Shaping a nanobody against the spliceosomal protein DIB1

The surface of DIB1 that this nanobody covers centers on a helix near the start of the chain, with adjoining loops and a little strand beside it. It mixes aromatic side chains with polar and charged ones. All structures and binding effects here come from computation, not from measurement.

Target sequence: MSYFLPHLPSGWHVDEAIKSEEDRVVVLRFGHDWDSQCMMMDETLYSVAEKVQNFAVIYLVDITEVPDFNKMYELYDPCTVMFFYRNKHIMIDLGTGNNNKI

Starting nanobody: QVQLVQSGGGLVQAGGSLRLSCAASVRLSDILIMGWYRQAPGKQRELVADIGSGGSTYYADSGKGRFTISRDNAKNTVYLQMNRLKPEDTAVYYCHALPLRGDEPEAWGQGTQVTVSS

This is the structural model for those sequences.
Amino acid sequence: MSYFLPHLPSGWHVDEAIKSEEDRVVVLRFGHDWDSQCMMMDETLYSVAEKVQNFAVIYLVDITEVPDFNKMYELYDPCTVMFFYRNKHIMIDLGTGNNNKI
Amino acid sequence: QVQLVQSGGGLVQAGGSLRLSCAASVRLSDILIMGWYRQAPGKQRELVADIGSGGSTYYADSGKGRFTISRDNAKNTVYLQMNRLKPEDTAVYYCHALPLRGDEPEAWGQGTQVTVSS
């Protein structure tokens, strides 16, 4: 559930989370807690968070409160999940043409 | 689970200073981000200041230039020095920590009242 996953309230906080994690994938859900697509995604993310804790850490980011990344990563969809490892954005090929995100 | 114990706060006249303290039950190196939020009556809780595990700091506009966040790793304690206090700073101040381990929940302190009289 989205209220159990930590929120990052600014671009500074997002940067701290990404740069401080040396060994795990940083998973960022960009969107809004009240959005129905984000709610469905957040439930999935919450259900796997403990299971993947040795490999990934999951944070939520509100795209209105934290607009810093919207243009750069084309965060125009209601719900976007991005992956970062060792300060690098990881591209995900799901066959959709949106390799930067899911 | 991370536990946070706050101290400091109280009543002070406008223009005065207070220092808030927050002791963590774990080493500060196990905390990604630690700092303070505040909540005035009838308002939503708002971020005041945060300090990261590497020592970089973040300040919300409301206290920028008047508030300084710092830490003492030996005491597992973070401090908020609040100078030139205004009546608008009156609120309950909550210490907050985001653990470095993603499987641990965020932690909140018990809250401390800061009242700034005119």

Numbering runs sequentially along each chain. Every change is in the binder, and DIB1 residues are marked as the target's. Each mutant is built on, and compared with, the current lead, which at first is the starting nanobody.

Could G52A boost binding? G52, in CDR2, only grazes target W12 and E16.

Prediction: No, binding likely stays level. The added methyl rests against both residues, apparently too small a gain to matter, and it is not kept.

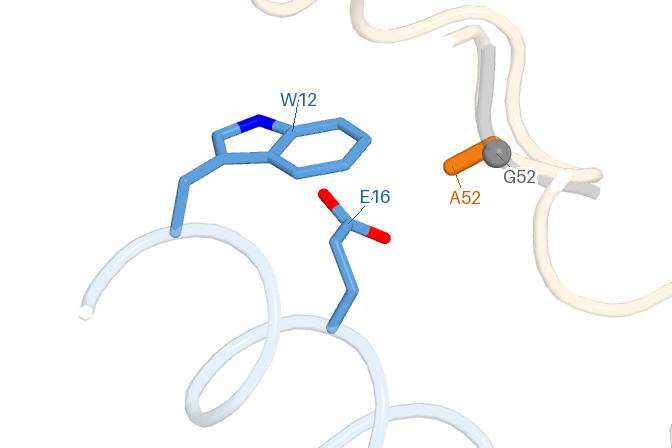
G52A near target W12 and E16, with the old side chain gray, the new one orange and the target's residues blue. Throughout, dashed lines are the polar contacts of just the one model drawn; the text goes by what most predictions agree on, which may be fewer bonds.

Is the mutant with S53A, T57I, Y58H and R101T a stronger binder? In CDR2, Y58 lies against target S10, W12 and H13, while S53 and T57 brush target S20 and W12, respectively. R101, in CDR3, skims target R24.

Prediction: No, it is much weaker, with no reliable placement on the target. Losing the Y58 ring is a plausible cause, but the four changes cannot be separated.

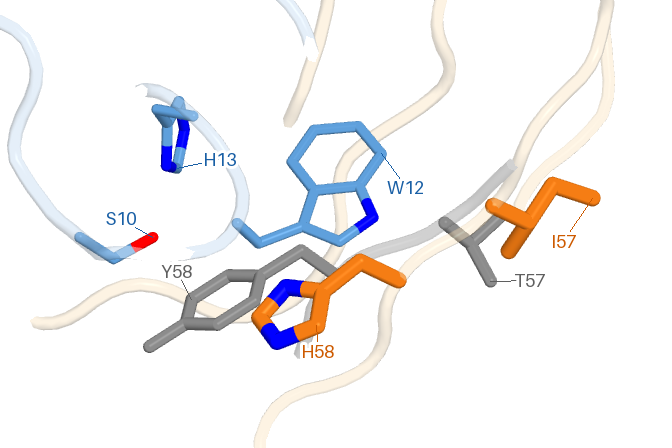
Y58H and T57I with target S10, W12 and H13.

Assume G54S is introduced at a CDR2 position with no lasting target contact. Is binding predicted to drop?

Prediction: No, it should stay level. The serine hydrogen-bonds to target E16, perhaps only replacing a bond to water. The lead is unchanged.

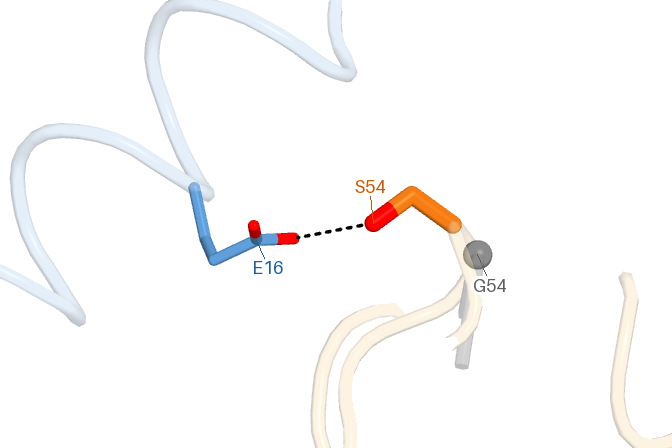
G54S beside target E16.

True or false: L32I, G52D, S56N and Y58L together would boost affinity. L32, in CDR1, rests on target A17, and G52 grazes target W12 and E16. S56 hydrogen-bonds to that same pair, and Y58 covers target S10, W12 and H13.

Prediction: False; affinity falls sharply, and no dependable complex emerges. An aspartate near target E16 could be repelled, and leucine lacks a flat ring, though neither is tested alone.

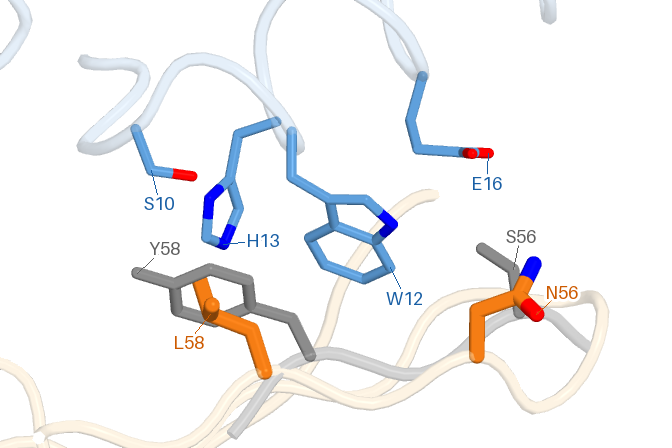
Y58L and S56N with target S10, W12, H13 and E16.

After Y58F, which removes the hydroxyl from the ring lying on target S10, W12 and H13, does binding go down?

Prediction: No, it stays level. Phenylalanine keeps all three contacts, suggesting the hydroxyl is dispensable. The lead retains tyrosine.

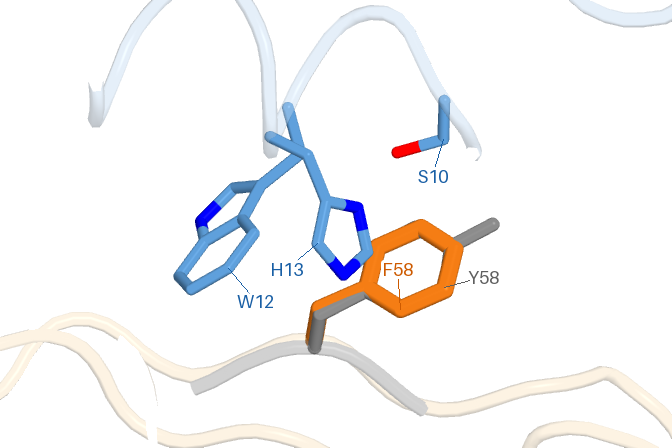
Y58F against target S10, W12 and H13.

How would binding shift with D50E, I51V, L100F and D103T? In CDR2, D50 sits against target W12 and hydrogen-bonds to target H13, while I51 skims target W12. In CDR3, the L100 backbone bonds to target R24, and D103 brushes target Q53.

Prediction: It would likely weaken greatly, leaving the binding position uncertain. The longer glutamate might not fit against target W12 and H13, but no single change can be blamed.

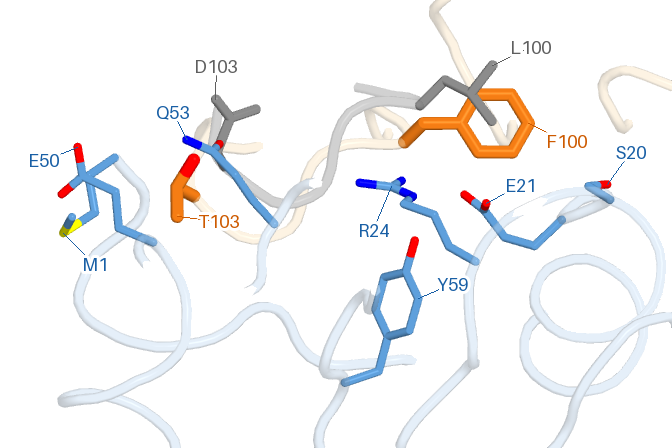
L100F and D103T with target M1, S20, E21, R24, E50, Q53 and Y59.

Could S53E improve binding, given that S53 only just reaches target S20?

Prediction: No, binding likely holds steady. The glutamate finds no lasting partner and presumably faces solvent. Serine stays.

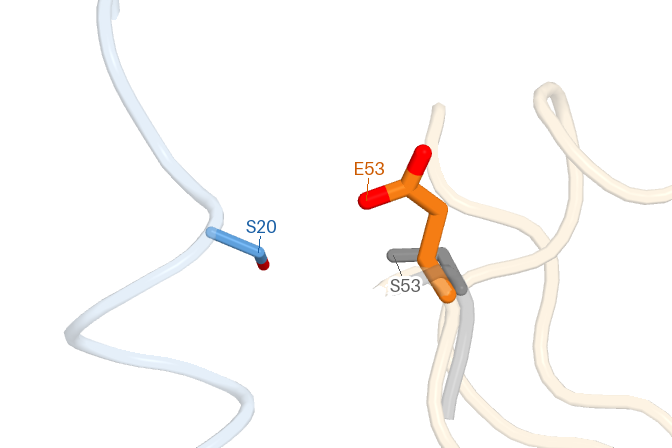
S53E near target S20.

Is the D103L mutant a stronger binder? The aspartate makes only glancing contact with target Q53.

Prediction: No, it binds about as well and is set aside. Leucine settles against target A49, E50 and Q53, but this largely polar patch may offer a hydrophobic group little reward.

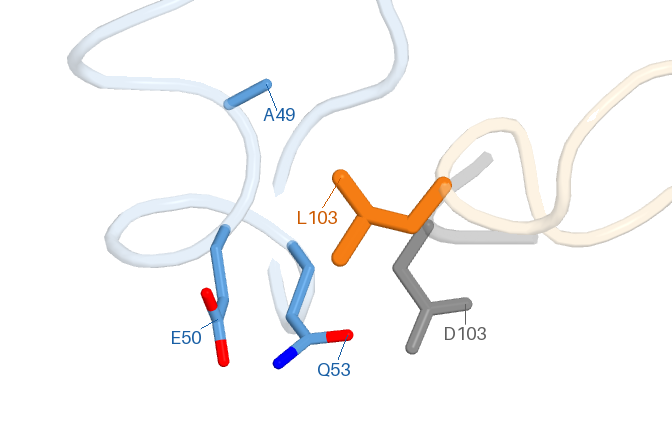
D103L with target A49, E50 and Q53.

Suppose I51, which skims target W12, undergoes I51D. Is binding expected to drop?

Prediction: Yes, it drops. The aspartate touches target W12 just as lightly, so contacts don't explain the loss. This position usually faces a nanobody's core, where a charge could unsettle CDR2.

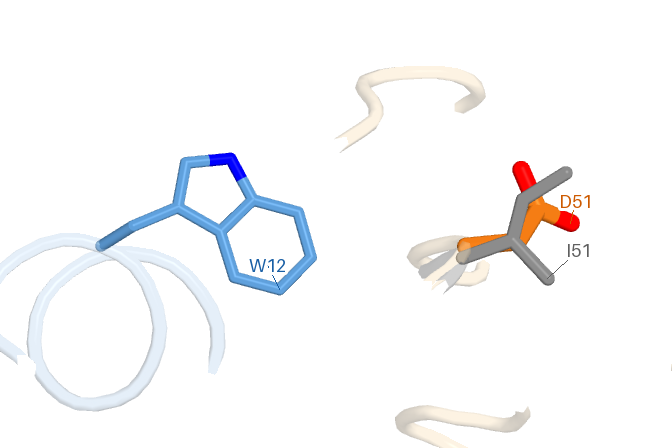
I51D near target W12.

True or false: L100F alone would raise affinity. L100 holds target R24 through a backbone hydrogen bond.

Prediction: True, affinity goes up, and this becomes the current lead. The bond survives and the ring lies on target S20, seemingly outweighing the lost contact between binder L98 and target Y59. The earlier setback that included L100F therefore probably involved its companion changes.

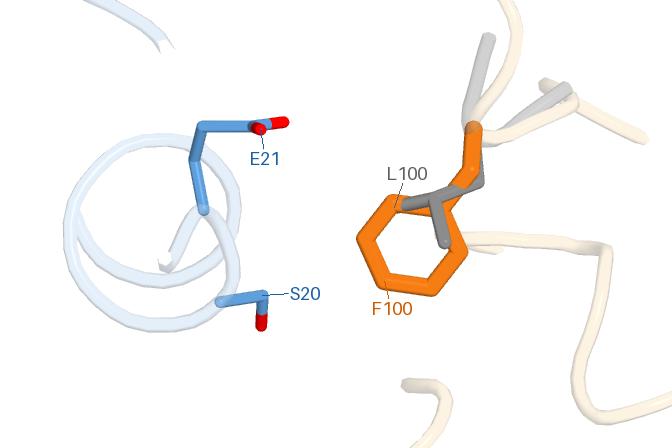
L100F beside target S20 and E21.

With G52A made on this new lead, where glycine still grazes target W12 and E16, does binding go down?

Prediction: No, it stays level. Alanine again meets both residues with no evident benefit, so glycine remains.

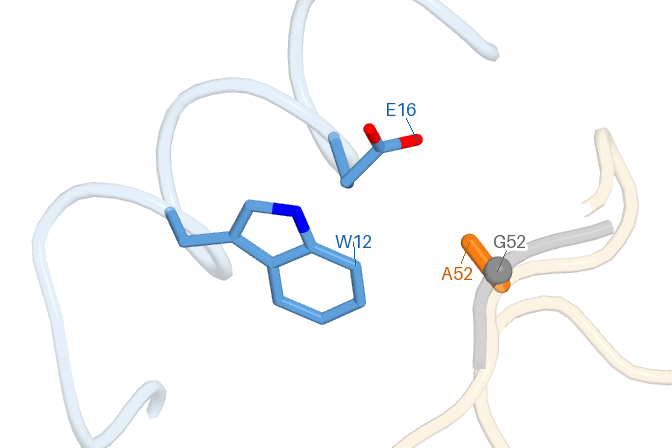
G52A on the updated lead, with target W12 and E16.

How would binding respond to S53Y, at the serine that brushes target S20?

Prediction: It would likely weaken. Tyrosine makes only faint contact with target E16 and S20. Since glutamate was tolerated earlier, the bulky ring may be awkward here, though the contacts give no clear cause.

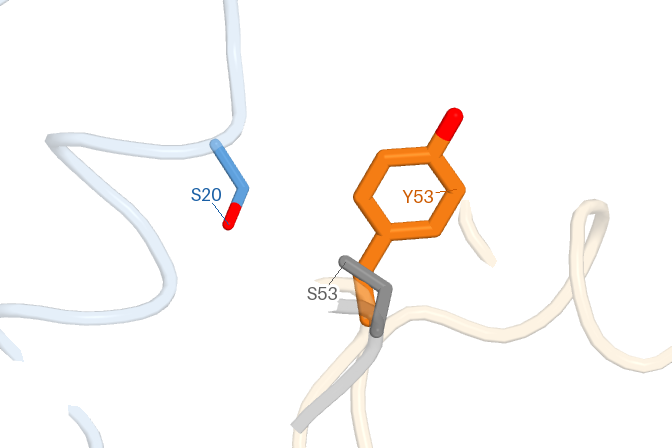
S53Y near target S20.

Could P99L strengthen binding? This CDR3 proline has no steady contact with the target.

Prediction: Yes, it likely does, and it joins the lead. Leucine has no steady contact either, but binder L98 regains target Y59, and binder R101 hydrogen-bonds to target N54 and the backbone of target Q53. Removing proline's backbone constraint may let the loop settle better.

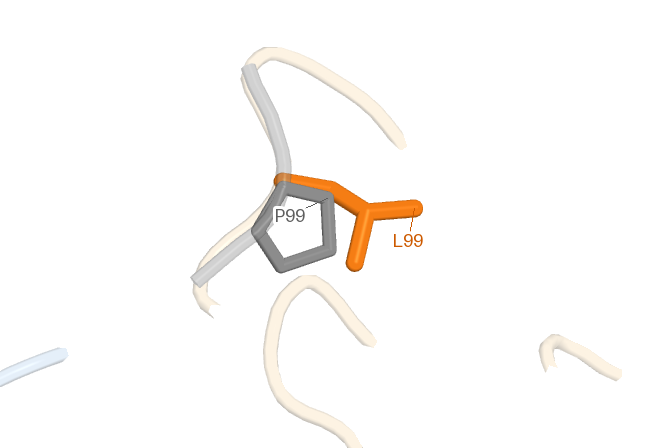
P99L, with no target residue close enough to be drawn.

Is a mutant carrying D50S, S53A, T57K and G102D a stronger binder? D50 engages target W12 and H13, S53 brushes target E16 and S20, and T57 skims target W12. The G102 backbone, in CDR3, bonds to target Q53.

Prediction: No, it is weaker. S50 keeps the old contacts, A53 loses touch, K57 still skims target W12, and binder L47 reaches target H13. D102 forms a salt bridge with target R24 and leans on target Q53, but the backbone bond goes. Binder R101 also leaves target R24 and its bond to target Q53. Disturbing CDR3 may cost more than the salt bridge earns, though any of the four could contribute.

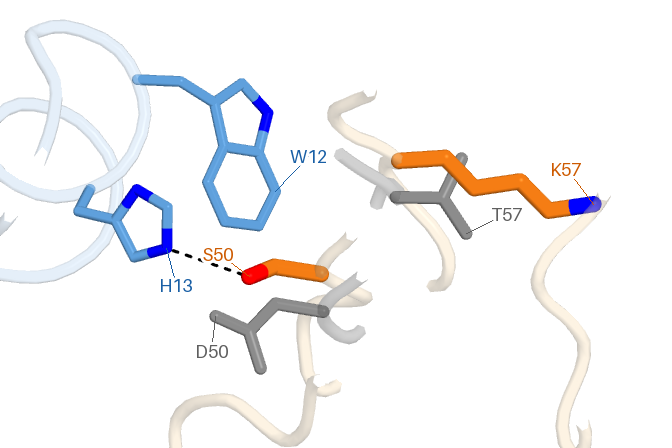
D50S and T57K with target W12 and H13.

Assume G54S, D103S, E104L and P105L are introduced together. G54 and E104 lack steady contacts, D103 now sits near the like-charged target E50, and P105 rests on target P6. Is binding predicted to drop?

Prediction: No, it rises, and all four are carried forward. S103 hydrogen-bonds to target E50, L104 grazes target F4, and L105 keeps the contact with target P6. S54 bonds to target E16 through side chain and backbone, while binder S53 gains bonds to target E16 and S20. Relieving acid-to-acid repulsion may help, but the credit belongs to the group; G54S alone was neutral earlier.

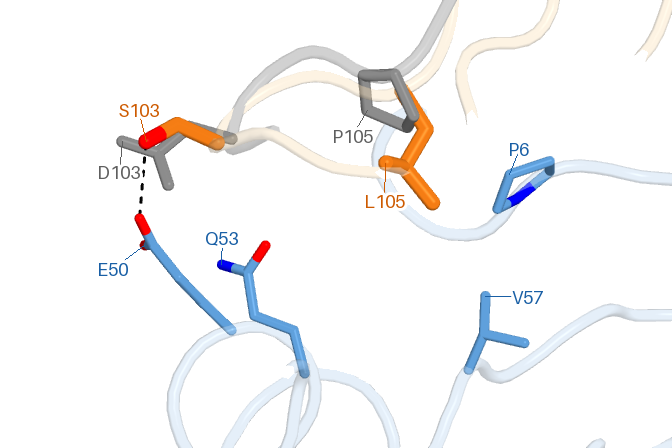
P105L and D103S with target P6, E50, Q53 and V57.

True or false: G52I would increase affinity, replacing the glycine that grazes target W12 and E16.

Prediction: False; affinity goes down. Isoleucine presses on both, but binder L32 loses target E16, and binder I33 loses target W12 and E16. There seems to be room for alanine, whereas a branched side chain pushes CDR1 away.

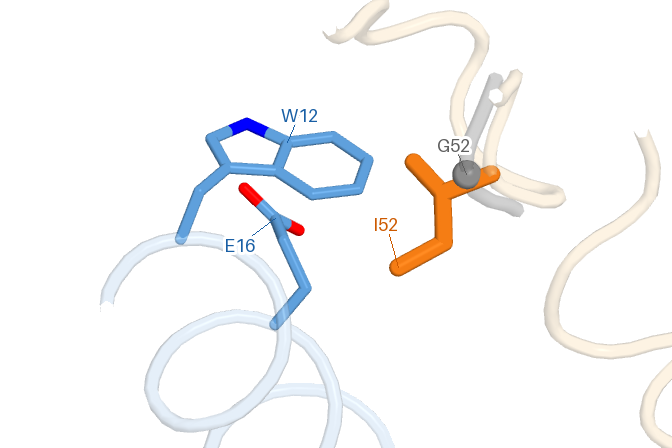
G52I against target W12 and E16.

After S56W, at the serine that nestles against target W12 and hydrogen-bonds to it, does binding go down?

Prediction: Yes, steeply, and the nanobody can no longer be placed with confidence. Tryptophan removes the hydroxyl and is probably too large for the space.

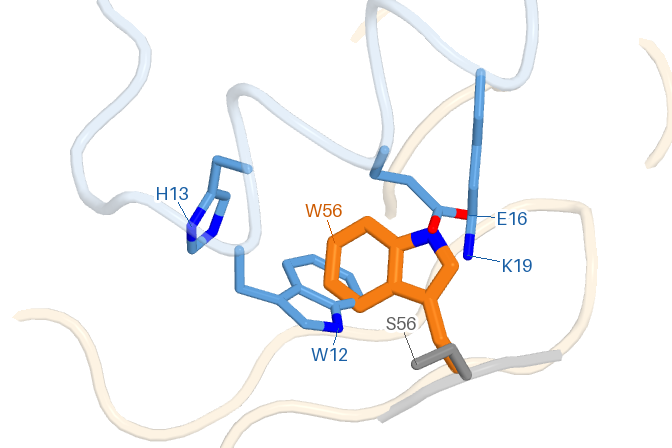
S56W laid onto the earlier design's pose, with target W12, H13, E16 and K19.

How would binding shift if the binder took on S103R? The serine hydrogen-bonds to target E50.

Prediction: It would probably not shift. Arginine lies against target E50 without forming a salt bridge, apparently an even trade. Serine stays.

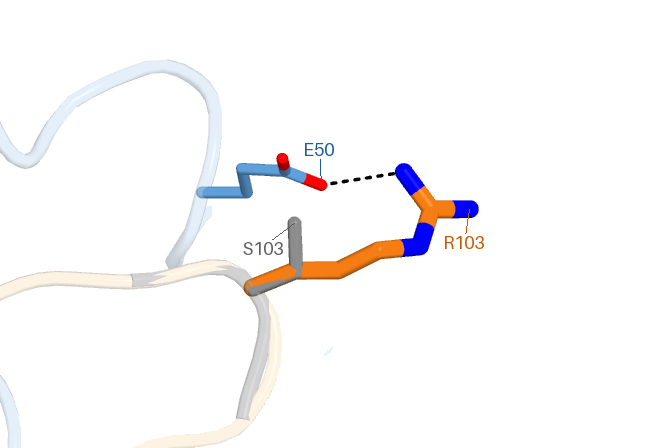
S103R beside target E50.

The best design overall carries G54S, P99L, L100F, D103S, E104L and P105L. It is predicted to bind far better than the starting nanobody, with a confidently modelled interface.

Final sequence: QVQLVQSGGGLVQAGGSLRLSCAASVRLSDILIMGWYRQAPGKQRELVADIGSSGSTYYADSGKGRFTISRDNAKNTVYLQMNRLKPEDTAVYYCHALLFRGSLLEAWGQGTQVTVSS

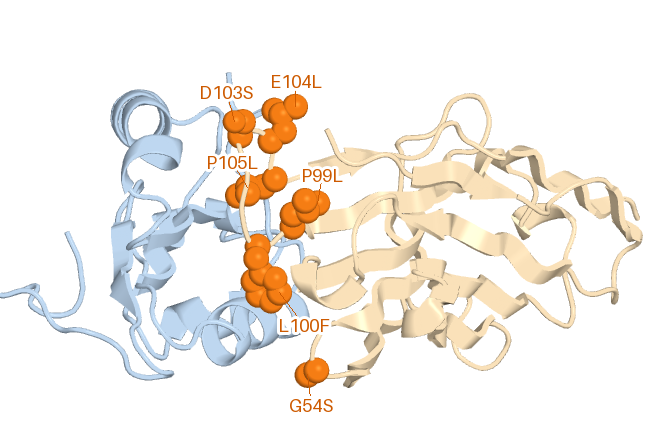
The whole final complex, with the target pale blue, the binder pale orange and side chains that differ from the start as orange spheres.

What does this target want from a binder? On the helix carrying target W12, H13 and E16, the predictions favor a close fit: hydrophobic L32 and I33, a short hydrogen-bonding residue at binder position 50, and an aromatic ring at 58, either tyrosine or phenylalanine. Glycine or alanine suits 52, and serines at 53, 54 and 56 supply hydrogen bonds to target E16, S20 and W12.

In CDR3, they favor phenylalanine at 100 over target S20, leucine rather than proline at 99, and hydrophobic L98 and L105 around target P6. R101 and G102 hold the target's Q53 and N54 loop, and position 103 accepts serine or arginine beside target E50.

The predictions argue against bulky replacements at binder positions 52, 53 and 56, an aspartate at 51 and, more tentatively, an acid facing target E50. An added contact often brings no modelled gain, especially when it displaces those of its neighbors.